Mutating a minibinder against DALR anticodon-binding domain-containing protein 3

The target, from Geodia barretti: MTEAFLIKYDAKTLSEANAQDLVSATTEAVVKFELLSTDPQSKIKLTVPSKASQSSDVRFAGSFVLYNFARLANLVRNFEKACNLGKYPSLPDISLVDFSLLTDEEEWSILFRHLLQFPLVVREVTSSVCQSRALRCQFKLKKICQFLTQLSHCVSTYYSRVKILMAPEPHLIPLIHARLLLITAVKRTMYSALQLLAIEPPQQL

The starting binder: DDDDDDDEDEKYIKKLEKAADDGGAATAAFILVNKFEKNGGFSKKTMKKYKKLLKKFDKIYKKFKKKKKK

Here is the predicted structure of the unmutated complex.
């Protein structure tokens, strides 16, 4: 009797602790992002939205970036779960995927306007940035924040308009696979960019 | 200290430049994105060739956009 109650109690307690840890990690990540995305001489406002919920004014770029990362992480997890249940074929090797099936305007914008720019963003951050000019390092890292914000806008538009996890009809599988690999590349690029900012994004919000 | 990797990266980018010319631009672009993520970066030498390749991708993207604007 006592052991069964203790196990039930411990599981519930761990669940509550995990939720509090998630809130704390999310808050830390948003604060870090806002600090790094602000001009070094600018005042930083870290207050909650001031009530009126005029959201464009009070929407923190960091929250939007983390929200979109978590949304992509969840999409990938849902696909993996569906594969484990036999609903979708698993992703093949990249060499077997037909990326010519990606004909959507946002898919091309994500790839050609955002993901392909990431090496340039990284080069800007890594050049001369560690020359003991902490203020200059923070300014260079702002470019990573700008990259993440712009990519997140394009991803958000794509996600809201396009059904990525379509019904697993055999003729749709090649397109589903190409789209999932694109999403995985976006997620990995966002993760790498956040790691350059020393931000560990929550995998779910 | 990764000179062999840098030479391999340059050869790889040249190969993908030819693939982009042959109409495989989305495939080539995706493969380059994936390669950069796996390597964690490109050398200065490789970045020079990458920037030239980006100009080609920009032209291809602009043609794509014009085709979609109907």
């Amino acid at each position: 009797m006592t052991e069964a109650f203790l196990i039930k109690y411990d599981a519930k307690t761990l669940s509550e602790a995990n939720a509090q840890d998630l809130v704390s990690a999310t808050t830390e990540a948003v604060v870090k992002f806002e600090l790094l995305s602000t001009d070094p001489q600018s005042k930083i406002k870290l207050t909650v939205p001031s009530k009126a919920s005029q959201s464009s004014d009070v929407r923190f770029a960091g929250s939007f970036v983390l929200y979109n990362f978590a949304r992509l992480a969840n999409l990938v997890r849902n696909f993996e779960k569906a594969c484990n249940l036999g609903k979708y074929p698993s992703l093949p090797d990249i060499s077997l995927v037909d990326f010519s099936l990606l004909t959507d305007e946002e898919e091309w914008s994500i790839l050609f306007r955002h993901l392909l720019q990431f090496p340039l963003v990284v080069r800007e951050v890594t050049s001369s940035v560690c020359q003991s000019r902490a203020l200059r390092c923070q300014f260079k890292l702002k470019k990573i924040c700008q990259f993440l914000t712009q990519l997140s806008h394009c991803v958000s538009t794509y996600y809201s308009r396009v059904k990525i996890l379509m019904a697993p009809e055999p003729h749709l599988i090649p397109l589903i696979h190409a789209r999932l690999l694109l999403i995985t590349a976006v997620k990995r690029t966002m993760y790498s960019a956040l790691q350059l900012l020393a931000i560990e994004p929550p995998q779910q919000l | 200290d990764d000179d062999d990797d840098d030479d391999e990266d340059e050869k790889y980018i040249k190969k993908l430049e030819k693939a982009a010319d042959d109409g495989g631009a989305a495939t080539a672009a995706f493969i380059l994105v994936n390669k950069f993520e796996k390597n964690g970066g490109f050398s200065k030498k490789t970045m020079k060739k990458y920037k030239k390749l980006l100009k080609k991708f920009d032209k291809i993207y602009k043609k794509f956009k014009k085709k979609k604007k109907k």

All structures and binding changes here come from a computational model, not from measurement.

Problem: What happens when the binder takes D to Q at position 58 and Y to Q at position 61?

Solution: Predicted affinity decreases sharply. D58's salt bridge to target R113 disappears. Y61 lies against target W108, S109, F112 and R113, whereas glutamine keeps only W108 and R113. Either loss could be responsible.

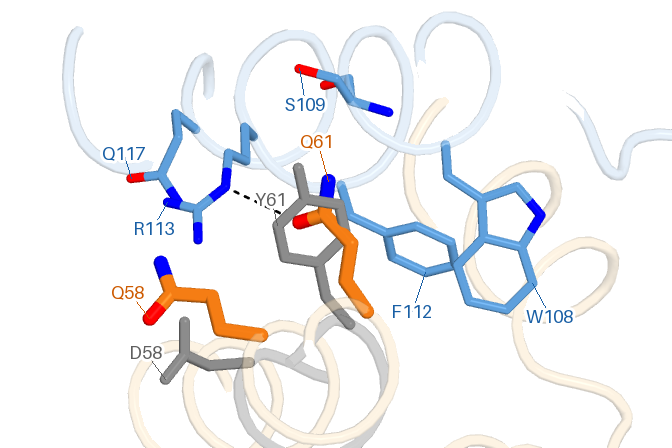
Binder positions 58 and 61 mutated to Q near target W108, F112 and R113, with old side chains gray, new ones orange and target residues blue. Each close-up shows one of several predicted models, with close polar atoms joined by dashes; some don't hold up in repeat predictions, and the text doesn't count them.

Problem: How about F to Y at position 30 and E to K at position 37?

Solution: Predicted binding is greatly reduced, and the model cannot place the binder reliably. F30 sits among hydrophobic target residues, including F99, L111 and L181, where a hydroxyl may be unwelcome. Lysine could also be repelled by E37's neighbor, target R188.

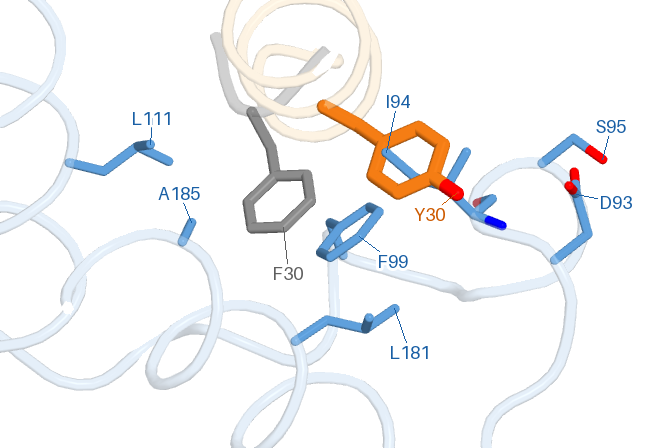
F to Y at position 30, overlaid on the earlier pose, near target F99, L111 and L181.

Problem: What comes of A to W at position 29 and Y to V at position 61?

Solution: This candidate is a far poorer predicted binder, with an uncertain pose. A29 nestles against target L111, F112 and L116, probably leaving no room for tryptophan, and valine lacks Y61's broad ring.

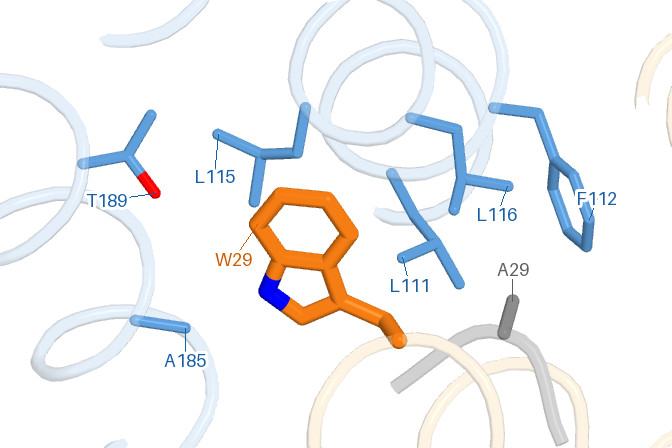
A to W at position 29, near target L111, F112 and L116.

Problem: What do N to K at position 34 and F to P at position 36 do?

Solution: The predicted effect is negative. Lysine drops N34's contact with target I94. Proline keeps target F118 but exchanges P119 and V122 for S192. Binder A29 and V33 also lose contacts, perhaps because proline distorts their helix.

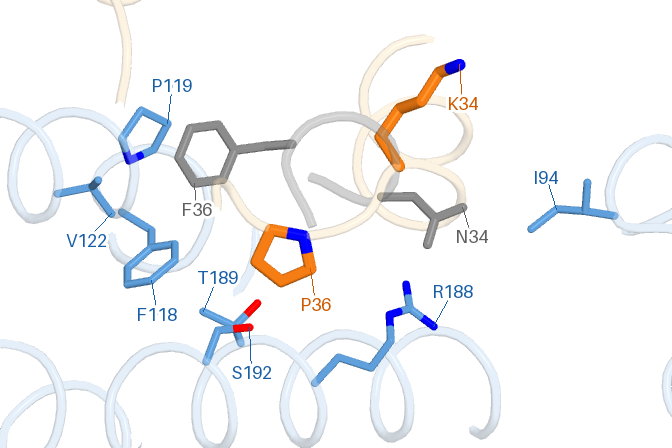
N to K at position 34 and F to P at position 36, near target I94, F118 and P119.

Problem: What about F to L at position 36 and F to H at position 57?

Solution: Predicted affinity decreases steeply, and no dependable pose emerges. F36 rests on target F118, P119 and V122, and F57 on target F112 and L116. Leucine may cover too little of the first patch, or histidine may be too polar for the second.

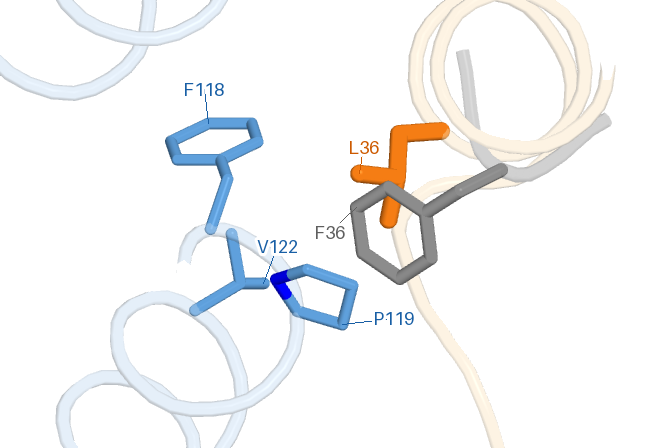
F to L at position 36, near target F118, P119 and V122.

Problem: How does the binder fare with Y to H at position 50 and K to Y at position 68?

Solution: Predicted binding is strongly reduced. H50 still hydrogen bonds to the backbone of target L116 and touches P119. Y68 leans on target T103, losing lysine's hydrogen bond to that backbone. These modest changes hardly explain so large a drop.

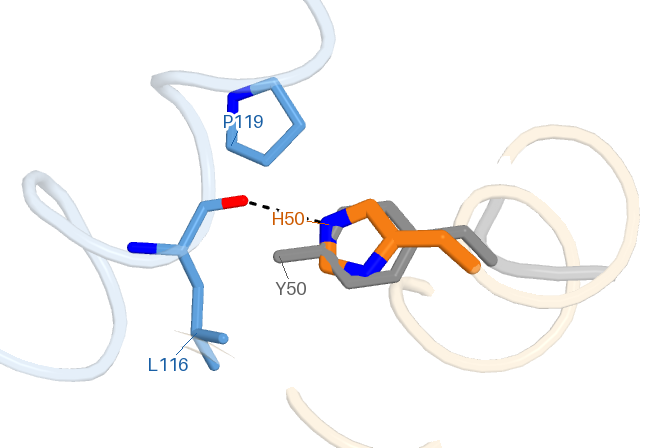
Y to H at position 50, near target L116 and P119.

Problem: What follows from F to Y at position 36 and K to E at position 51?

Solution: Predicted affinity increases, and this candidate becomes the incumbent. Y36 keeps target F118 and P119 but loses V122. K51 puts a positive charge beside target R123, whereas E51 forms a salt bridge with it while still touching L120. Relieving that repulsion is a plausible cause, though neither mutation is tested alone.

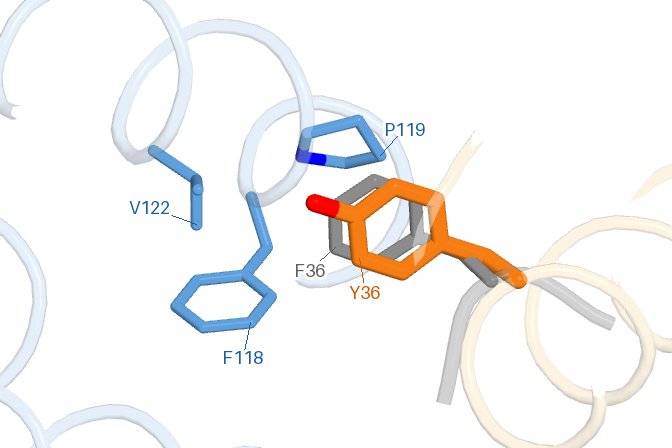
F to Y at position 36, near target F118, P119 and V122.

Problem: What if the incumbent takes E to Q at position 51 and F to Y at position 64?

Solution: Predicted binding is essentially unchanged, so the incumbent stays. Q51 replaces the salt bridge to target R123 with a hydrogen bond. Y64 keeps the ring's packing and adds hydrogen bonds to the target backbone from T103 to E105. The changes may offset each other, or both may matter little.

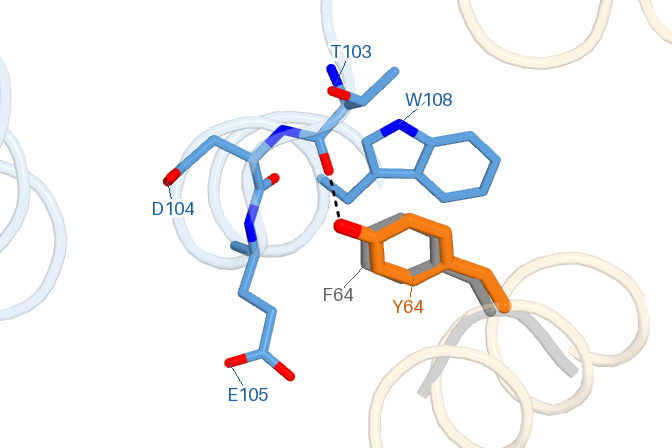
F to Y at position 64, near target T103, D104, E105 and W108.

Problem: How do I to E at position 60 and Y to R at position 61 play out?

Solution: The predicted effect is strongly negative. I60 rests on target W108, which glutamate only grazes. R61 loses target S109 and brings a like charge close to R113. Charged side chains seem poorly suited to this largely aromatic surface.

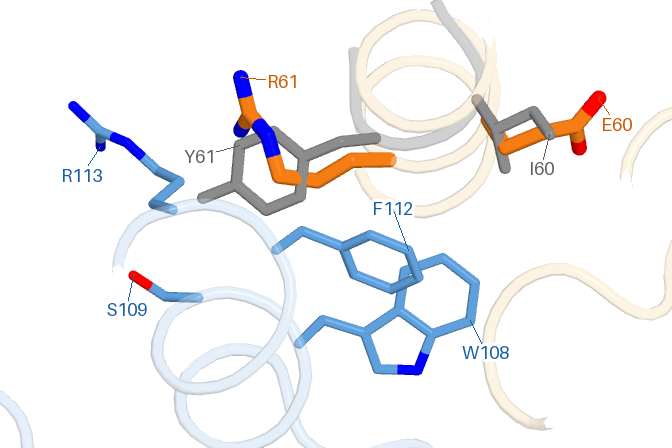
I to E at position 60 and Y to R at position 61, near target W108, F112 and R113.

Problem: What results from A to L at position 25 and L to W at position 32?

Solution: The result is a much poorer predicted binder. L25 adds target W108 to alanine's contact with F112, while W32, like leucine, merely brushes target L116. Crowding is possible, but the contacts offer no clear explanation.

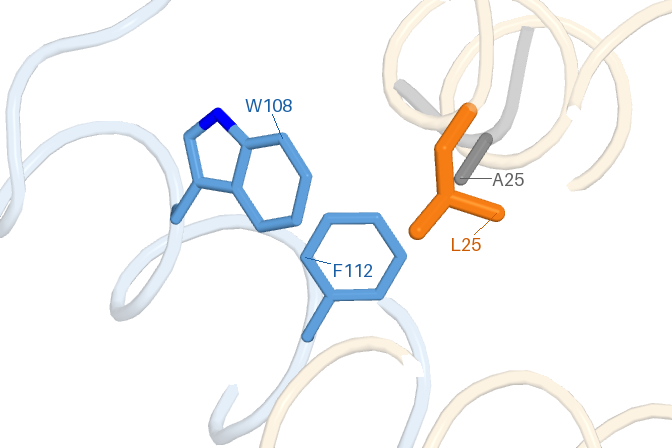
A to L at position 25, near target W108 and F112.

Problem: What about A to I at position 26 and E to L at position 37?

Solution: Predicted affinity holds about level, and the incumbent remains. I26 reaches beyond target F99 to L102, W108, L111 and F112, though binder A25 loses F112. L37 trades the incumbent's hydrogen bond to target S192 for packing against R188. Extra contacts need not bring a net gain.

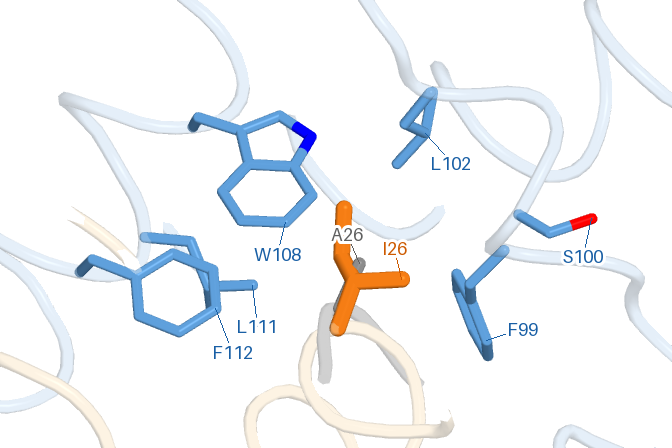
A to I at position 26, near target F99, L102, W108, L111 and F112.

Problem: What happens with F to M at position 30 and I to Y at position 31?

Solution: Predicted binding is improved, and both mutations pass into the new incumbent. M30 keeps target F99, L181 and L182, gains L111, and releases I94 and A185. Y31 picks up target I94, where isoleucine has no lasting contact. Flexible methionine may fit the hydrophobic pocket while tyrosine covers its edge, but their contributions cannot be separated.

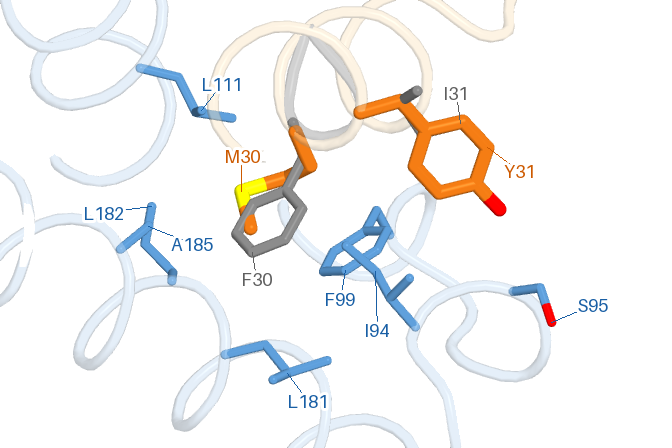
F to M at position 30 and I to Y at position 31, near target I94, F99, L111 and L181.

Problem: What do K to E at position 38 and F to W at position 64 bring?

Solution: The predicted effect is roughly neutral, and neither is kept. K38 has no stable target contact, and E38 only skims target R188. W64 retains target E105 and W108 and swaps T103 for D104, while binder Y61 and K65 lose some packing. Position 64 seems to accept various aromatic rings.

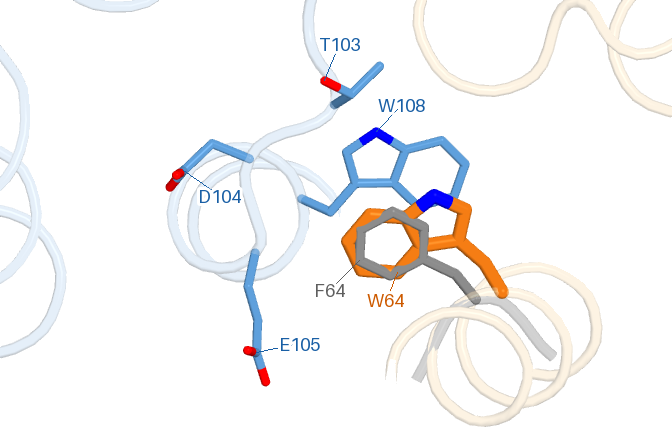
F to W at position 64, near target D104, E105 and W108.

Problem: How about T to S at position 27 and A to L at position 29?

Solution: Predicted affinity decreases substantially. S27 still touches target F99, and L29 keeps alanine's partners, yet binder Y31, V33 and I60 lose target I94, L115 and W108, respectively. As with tryptophan, bulk at position 29 may wedge the surfaces apart, although serine could contribute.

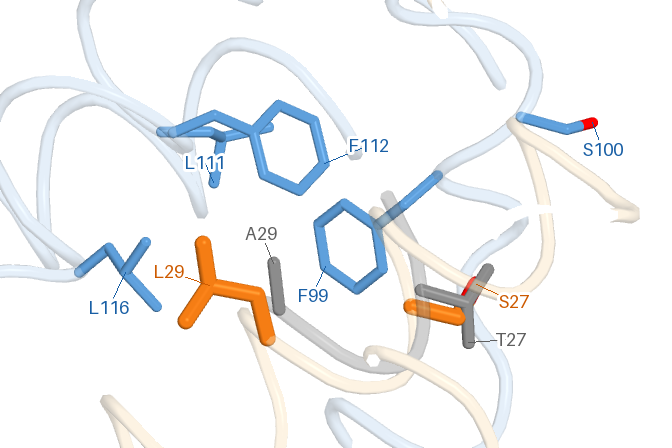
T to S at position 27 and A to L at position 29, near target F99, L111, F112 and L116.

Problem: What if A to I at position 26 comes with K to H at position 65?

Solution: Predicted binding is practically unchanged, leaving the incumbent in place. I26 again spreads across the target's hydrophobic surface as binder A25 loses target F112. H65 substitutes a hydrogen bond for lysine's salt bridge with target E105.

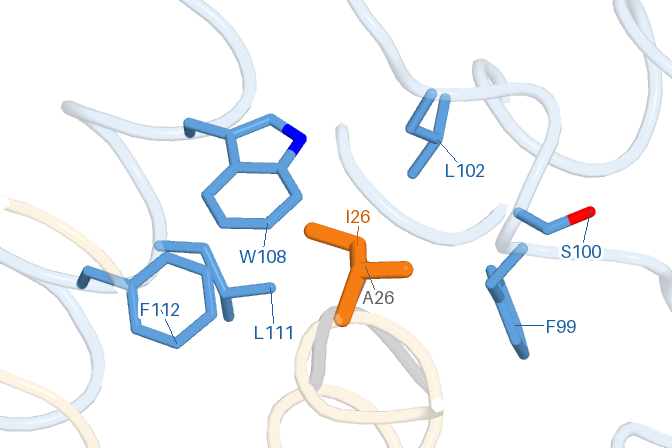
A to I at position 26, near target F99, L102, W108 and L111.

Problem: What comes of Y to L at position 31 and Y back to F at position 36?

Solution: This is a comparable predicted binder, and the incumbent stands. L31 still touches target I94, and F36 regains target V122. Neither tyrosine appears essential, which hints that E51 and M30 matter in the earlier gains without proving it.

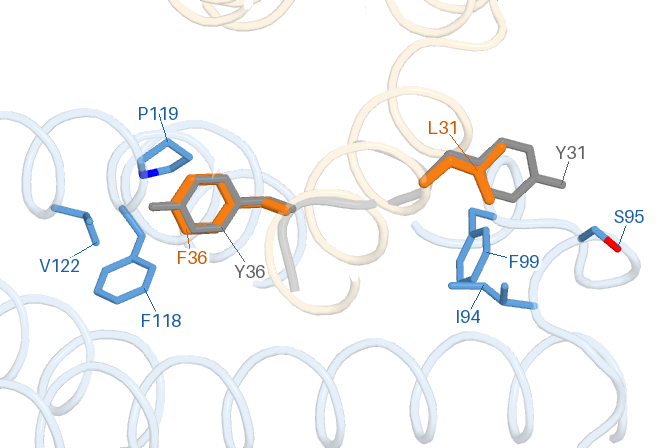
Y to L at position 31 and Y to F at position 36, near target I94, F118, P119 and V122.

Problem: What about F to V at position 57 and K to N at position 65?

Solution: Predicted affinity is about the same, so neither is adopted. V57 keeps target F112 and L116, suggesting that a smaller hydrophobic group suffices. N65 gives up the salt bridge to target E105, while contacts elsewhere come and go, including a new one between binder L16 and target F112.

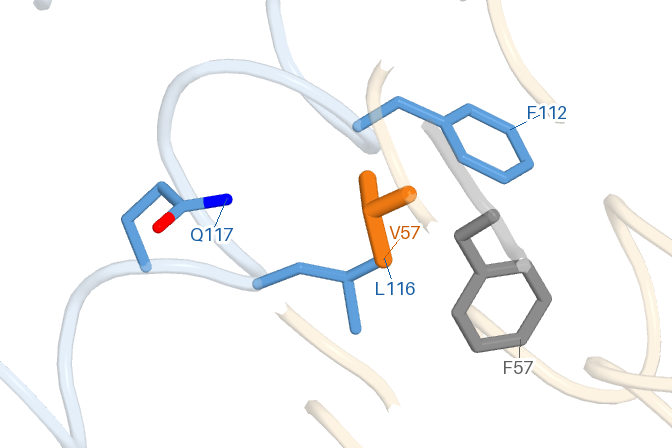
F to V at position 57, near target F112 and L116.

The best design overall carries M30, Y31, Y36 and E51. It is a better predicted binder than the start, with a confidently modelled interface.

Its sequence: DDDDDDDEDEKYIKKLEKAADDGGAATAAMYLVNKYEKNGGFSKKTMKKYEKLLKKFDKIYKKFKKKKKK

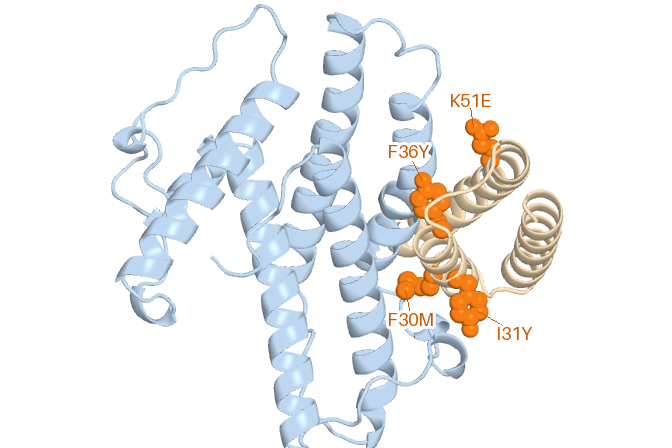
The final complex, with the target pale blue, the binder pale orange and side chains that differ from the start as orange spheres.

Because the mutations come in pairs, each position's preference is an inference. On the binder's second helix, the predictions favor alanine at 29, and probably 25, against target F112; methionine at 30 among target F99, L111 and L181; tyrosine or leucine at 31 on target I94; and an aromatic ring at 36 over target F118 and P119.

On the third helix, they favor glutamate or perhaps glutamine at 51 and aspartate at 58, facing target R123 and R113. Hydrophobic residues at 57 and 60, Y61 and an aromatic at 64 cover target W108 and F112. Y50 and K68, which hydrogen bond to the target backbone, look worth keeping, while 26, 38 and 65 appear more forgiving. The predictions argue against bulk at 29, proline within the second helix, polar groups on the hydrophobic patches, and positive charges beside the target's arginines.